# A minibinder for a META domain-containing protein from Victivallis

Target sequence: MFPEEEEVPLPLAGSVWRPVMLDGGEAPAPALESDVRLRFQVDGELSGSTGDNRFFGEYRLRGDGMRIGPLSVTRRLGPNRAYEERFLAVLRLTAFYAIRGRSLSLLDEQRRVLAEFRGEPGFPETE

Starting binder sequence: LKSYKELRKYVVENMEDDLDNIPIPMESEDPKINIRNSKKLAKMLLEDASERERKAIEKLLEILDKFEKELEEEEQ

Structure prediction before any mutation:
């Protein structure tokens, strides 16, 4: 293992990202299944879970710019509706991203932090 | 050509199963994008679907395929 002063950043695509902070609120998802996650694929596809629901859409990158397109989202009613709405709003407002080690930040058009995620390499097989 | 409201109505009228976990096209004015995204989401859901959910999702995929074909034929 070759430790550096800065950890090597996780790749955006292929990592599993779980939110640790959303703008204006605490970390996501209460006790049932804290399965809020975000995945990017190299082919420009984005998917994940809001805790109660699953979603899919497309994204585009240009440098540190990121645009997330329209989403298709399941409509299960659950205990996390308010956090779900904030999570999906973060995705729609995203204009930039930054990765430092295992931390992904999504930023709005004014470069204010909308959300921070902690990443893990690879994909979990089940949750 | 059909709107998102008409697709929702079609799904509801032609499926009587529990659809809470089934994707519904949304968020774009372009029905082709909504259909494409919903098909991808439905295929993802099949990976973890229960037996009951699997049947509902497969029916939804069949409906989405039919609707997609109808949109393509209207463009020709």
């Amino acid at each position: 293992m070759f430790p550096e002063e800065e950890e090597v950043p996780l790749p955006l695509a292929g990592s599993v990202w779980r939110p640790v902070m959303l703008d204006g609120g605490e970390a996501p998802a209460p006790a049932l299944e804290s399965d809020v996650r975000l995945r990017f694929q190299v082919d420009g596809e984005l998917s994940g879970s809001t805790g109660d629901n699953r979603f899919f859409g497309e994204y585009r990158l240009r440098g540190d710019g990121m645009r997330i397109g329209p989403l298709s989202v399941t409509r299960r009613l659950g205990p996390n509706r308010a956090y779900e709405e904030r999570f999906l709003a973060v995705l729609r407002l995203t204009a930039f991203y930054a990765i430092r080690g295992r931390s992904l930040s999504l930023l709005d058009e004014q470069r204010r932090v909308l959300a921070e995620f902690r990443g893990e390499p690879g994909f979990p097989e089940t949750e | 050509l059909k709107s998102y409201k008409e697709l929702r109505k079609y799904v509801v009228e032609n499926m009587e199963d529990d659809l809470d976990n089934i994707p519904i096209p949304m968020e774009s004015e372009d029905p082709k994008i909504n259909i494409r995204n919903s098909k991808k989401l439905a295929k993802m859901l099949l990976e973890d679907a229960s037996e009951r959910e699997r049947k509902a999702i497969e029916k939804l995929l069949e409906i989405l395929d039919k609707f997609e074909k109808e949109l393509e034929e209207e463009e020709q």

All structures and binding effects described here are computational predictions, with no experimental measurement behind them.

## 1. I22P

Predicted affinity decreases with I22P. The binder's loop residue I22 only grazes target T74, yet the mutant has no reliably modelled pose. Proline may restrict the loop's shape, although so light a contact offers little explanation. The starting design remains the running best.

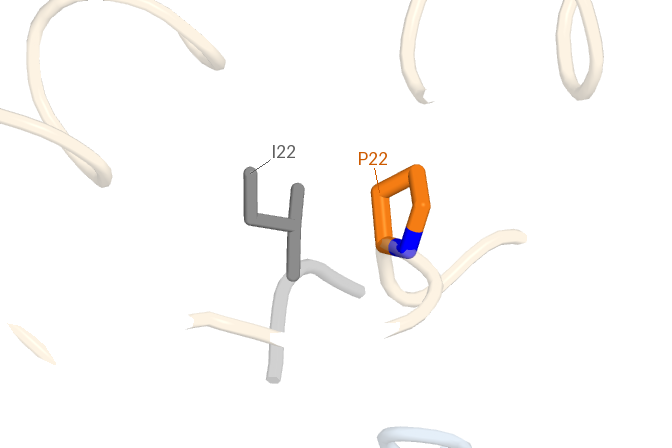
Close-up of I22P, with the old side chain gray and the new one orange; target residues, blue in these close-ups, are too distant to appear here. The close-ups each come from a single predicted structure, whose polar contacts are dashed; the description keeps to bonds found in a majority of the models.

## 2. P25D

P25D brings a large predicted gain and becomes the running best. In the binder's strand, P25 had no persistent target contact. D25 forms a backbone hydrogen bond with target V73 and both packing and a salt bridge with target R75. Nearby, binder P23 gains a backbone bond to R75, while some packing elsewhere is lost. Proline lacks an amide hydrogen, so replacing it plausibly lets the two backbones pair.

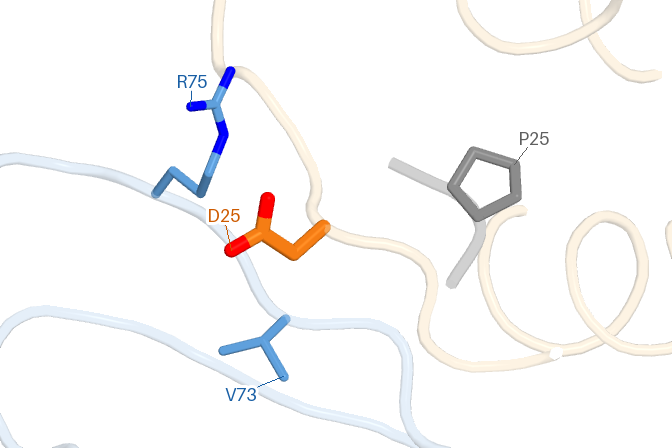
P25D beside target V73 and R75, with the old binder laid onto the new pose.

## 3. L1M/P23D/M44E

With L1M/P23D/M44E, predicted affinity is essentially unchanged. Binder position 1 stays off the interface, and D23 keeps proline's contacts with target R75 while adding a salt bridge. In the second helix, E44 trades methionine's packing on target S47 and F56 for a salt bridge with target R54. Gains and losses may cancel, and the changes are not kept.

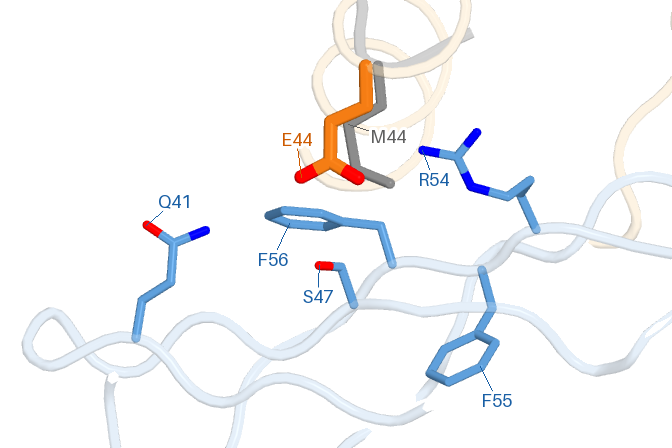
M44E near target S47, R54, F55 and F56.

## 4. M15F

M15F is expected to hurt substantially. Binder M15 lies in a loop with no lasting target contact, and the mutant cannot be placed with confidence. A rigid ring might disturb the binder's own packing, but the contacts do not reveal the cause.

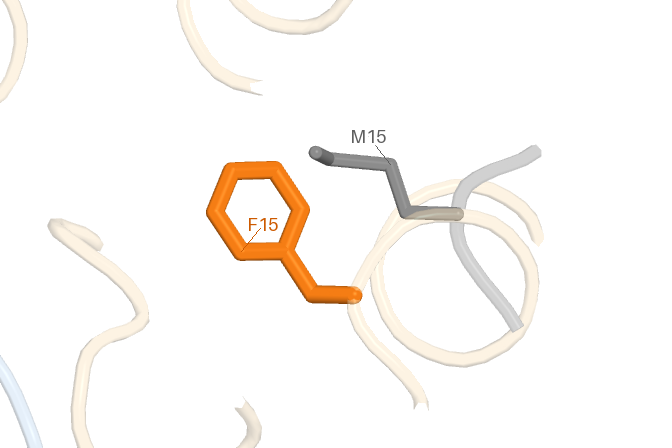
M15F on the earlier pose, with no target residue close enough to draw.

## 5. V12Y

V12Y performs about as well as the running best in silico. Valine in the binder's first helix makes no steady target contact, whereas the longer tyrosine reaches target R75 with a hydrogen bond. That bond alone brings no evident benefit, and V12 stays for now.

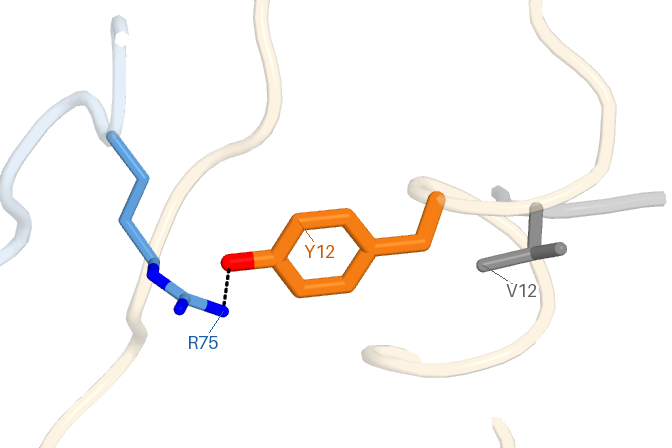
V12Y beside target R75.

## 6. L45N

Predicted affinity falls sharply with L45N. From the binder's second helix, L45 packs against target R54 and T74, and the mutant yields no dependable pose. Both target residues are polar but have nonpolar carbon surfaces, which leucine probably covers better than a small amide can.

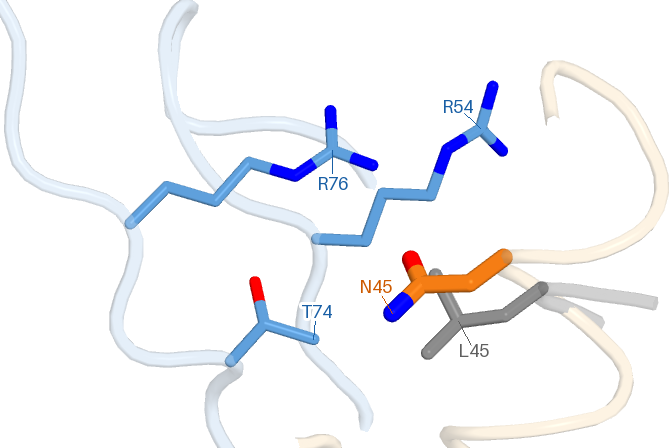
L45N near target R54, T74 and R76.

## 7. V12Y/N34G/D48E

V12Y/N34G/D48E outperforms the running best in silico and replaces it. Binder Y12 now packs against target R75 as well as hydrogen bonding to it. In the second helix, G34 brushes target S72 as asparagine did, and the longer E48 preserves aspartate's salt bridge with target R54. Binder M44 gains packing on R54, while binder I24 loses it on S72. Since V12Y alone was neutral, the gain seems to need at least one of the other changes.

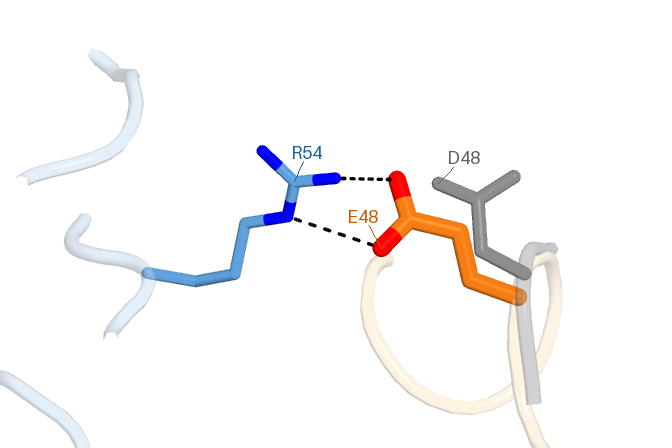
D48E beside target R54.

## 8. E16K

E16K produces a large predicted loss. Neither side chain at this binder loop position holds a target contact, yet the pose shifts. Binder I22 leaves target T74 and R76, binder N21 engages them instead, and binder P23 loses its backbone bond to target R75. The charge reversal presumably acts indirectly.

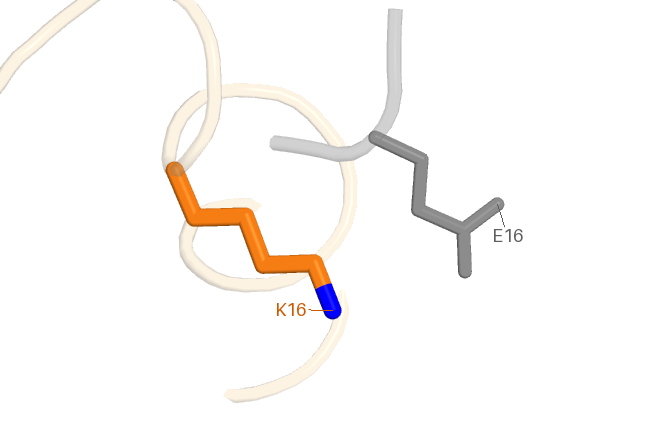
E16K with the old binder laid onto the new pose and no target residue near enough to draw.

## 9. R36E/L41D/E53Q

The mutant R36E/L41D/E53Q underperforms by a wide margin in silico and has no reliable pose. Binder R36 and E53 had formed salt bridges with target E58 and R76, respectively, while binder L41 lay against target R54, F55 and S72 through T74. Facing like charges, burying a carboxylate and neutralizing an ion pair could each be costly, but their effects cannot be separated.

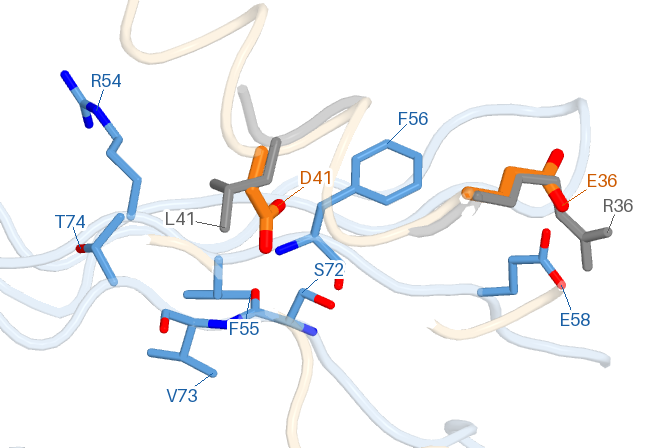
L41D and R36E on the earlier pose, near target R54, F55, F56, E58, S72, V73 and T74.

## 10. L45V/E48Q/E53P

For L45V/E48Q/E53P, predicted affinity decreases steeply, and the pose becomes uncertain. Valine shortens the binder side chain that covered target R54 and T74. The other changes remove the charges paired with target R54 and R76, and proline may also distort the binder's third helix. Any of these could contribute.

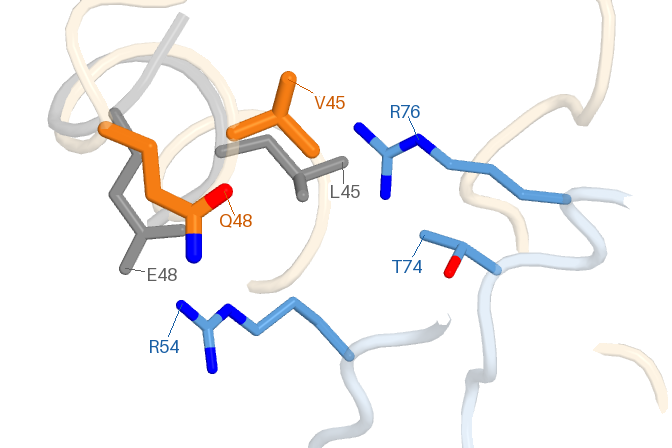
E48Q and L45V on the earlier pose, near target R54, T74 and R76.

## 11. Y12G

Y12G is expected to hurt greatly. Glycine removes the binder side chain that packed and hydrogen bonded against target R75, and no confident pose emerges. Valine served earlier without those contacts, so the loss may owe more to glycine weakening the first helix or its packing.

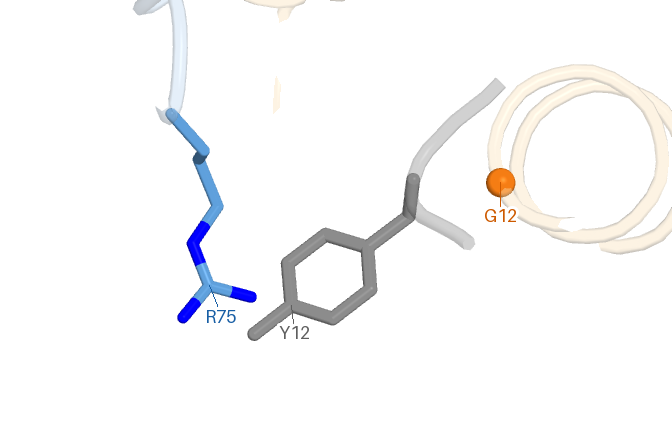
Y12G on the earlier pose, beside target R75.

## 12. P23S/D25E/M26R

A large predicted loss follows P23S/D25E/M26R. Binder S23 keeps the backbone bond to target R75 but loses proline's packing there. E25 reproduces aspartate's contacts, and R26, like methionine, only skims target L71 and S72. Binder I22 also separates from target T74 and R76, and binder M44 from target R54. Reduced packing may be responsible, though no single change can be blamed.

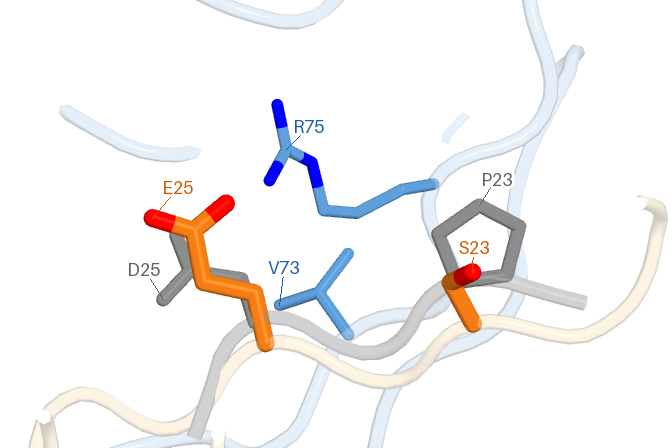
D25E and P23S near target V73 and R75.

## 13. D25G

D25G leaves predicted affinity about level and is not carried forward. Binder G25 gives up the packing against target R75 but retains the backbone hydrogen bond with target V73. This suggests that the earlier gain at this position came mainly from removing proline, with aspartate's charge being dispensable.

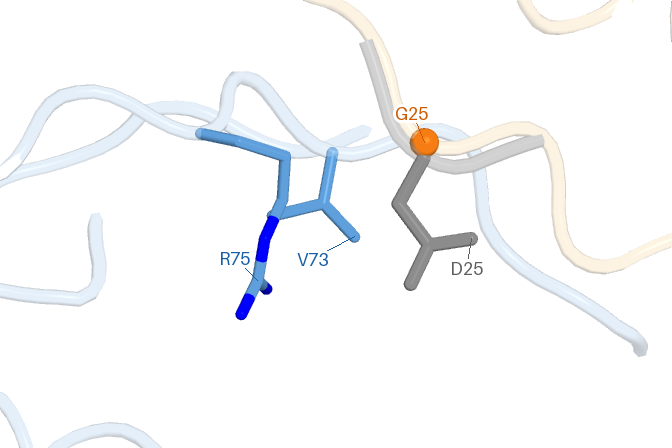
D25G beside target V73 and R75.

## 14. I24Y/D25I/G34Q

I24Y/D25I/G34Q falls far short of the running best in silico. Binder I24 had packed on target T74, but Y24 takes over position 25's contacts with target V73 and R75. Binder I25 and Q34 hold no steady target contact, and binder P23 loses its backbone bond to R75. The strand appears to slip by one residue, which cannot be assigned to any one change.

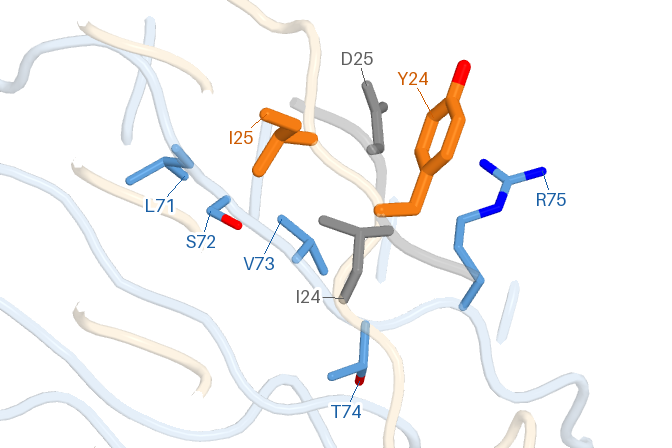
I24Y and D25I along target L71, S72, V73, T74 and R75.

## 15. N14H

With N14H, predicted affinity drops markedly. This binder loop position has no stable target contact before or after, but the pose moves. Binder N21 engages target D52, T74 and R76, while binder I22 loses its packing and P23 its backbone bond to target R75. The contacts do not show why histidine prompts this.

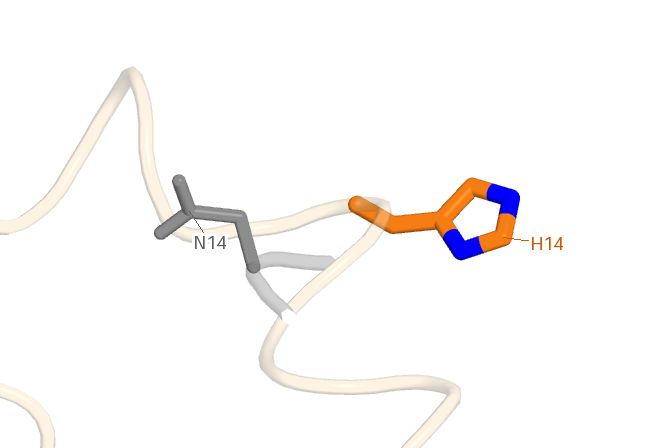
N14H with the old binder laid onto the new pose and no target residue in drawing range.

## 16. K66E

K66E gives a large predicted loss. Position 66, in the binder's third helix, makes no sustained target contact with either side chain. Again the pose shifts, bringing binder N21 to target T74 through R76 at the expense of contacts from binder I22 and P23. E16K, the opposite charge reversal, was also expected to hurt, so net charge alone is an unlikely explanation.

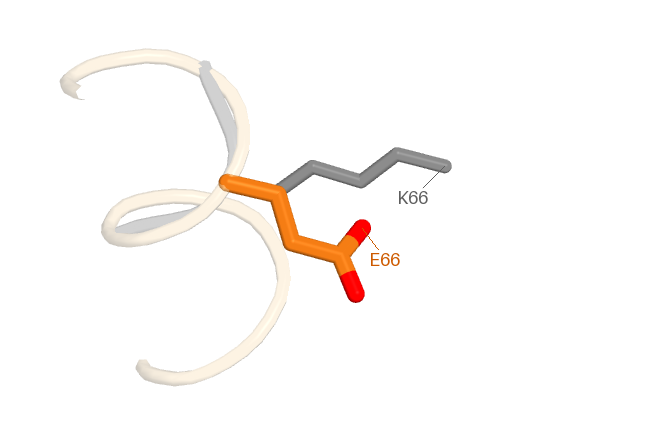
K66E with the old binder laid onto the new pose and no target residue close enough to show.

## What the predictions favor

The best design overall is mutant 7, which carries V12Y/P25D/N34G/D48E relative to the start. It far outperforms the starting design in silico, and its interface is modelled with confidence.

Final binder sequence: LKSYKELRKYVYENMEDDLDNIPIDMESEDPKIGIRNSKKLAKMLLEEASERERKAIEKLLEILDKFEKELEEEEQ

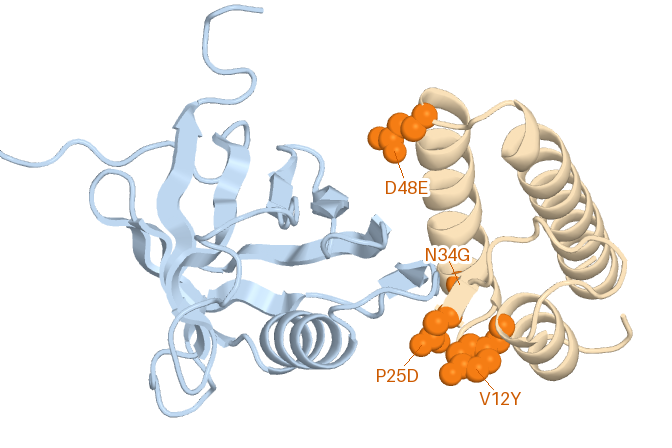
The final complex, with the target pale blue, the binder pale orange and side chains that differ from the start as orange spheres.

The predictions favor backbone pairing along the target's L71 to R75 segment, with binder positions 23, 25 and 27 bonding to target R75, V73 and L71, respectively. Position 25 appears to need a free amide hydrogen, as aspartate and glycine both serve. Binder I22, P23, I24 and Y12 supply packing around target T74 to R76.

On the binder's second helix, the favored design has leucines at 41 and 45 against the surface around target R54 and T74, with M44 over target F56. Only L45 was changed on its own, so it offers the clearest case for a nonpolar side chain. Complementary charges surround this patch: binder E27, E48 and E53 meet target R92, R54 and R76, while binder R36 and K40 meet target E58 and E45. These pairs are worth preserving, although their individual value is unresolved and extra salt bridges need not help.

The predictions argue against proline at binder positions 22 and 25, glycine at 12 and a small polar residue at 45. They also urge caution at binder positions 14, 15, 16 and 66, where changes away from the contact surface bring large predicted losses.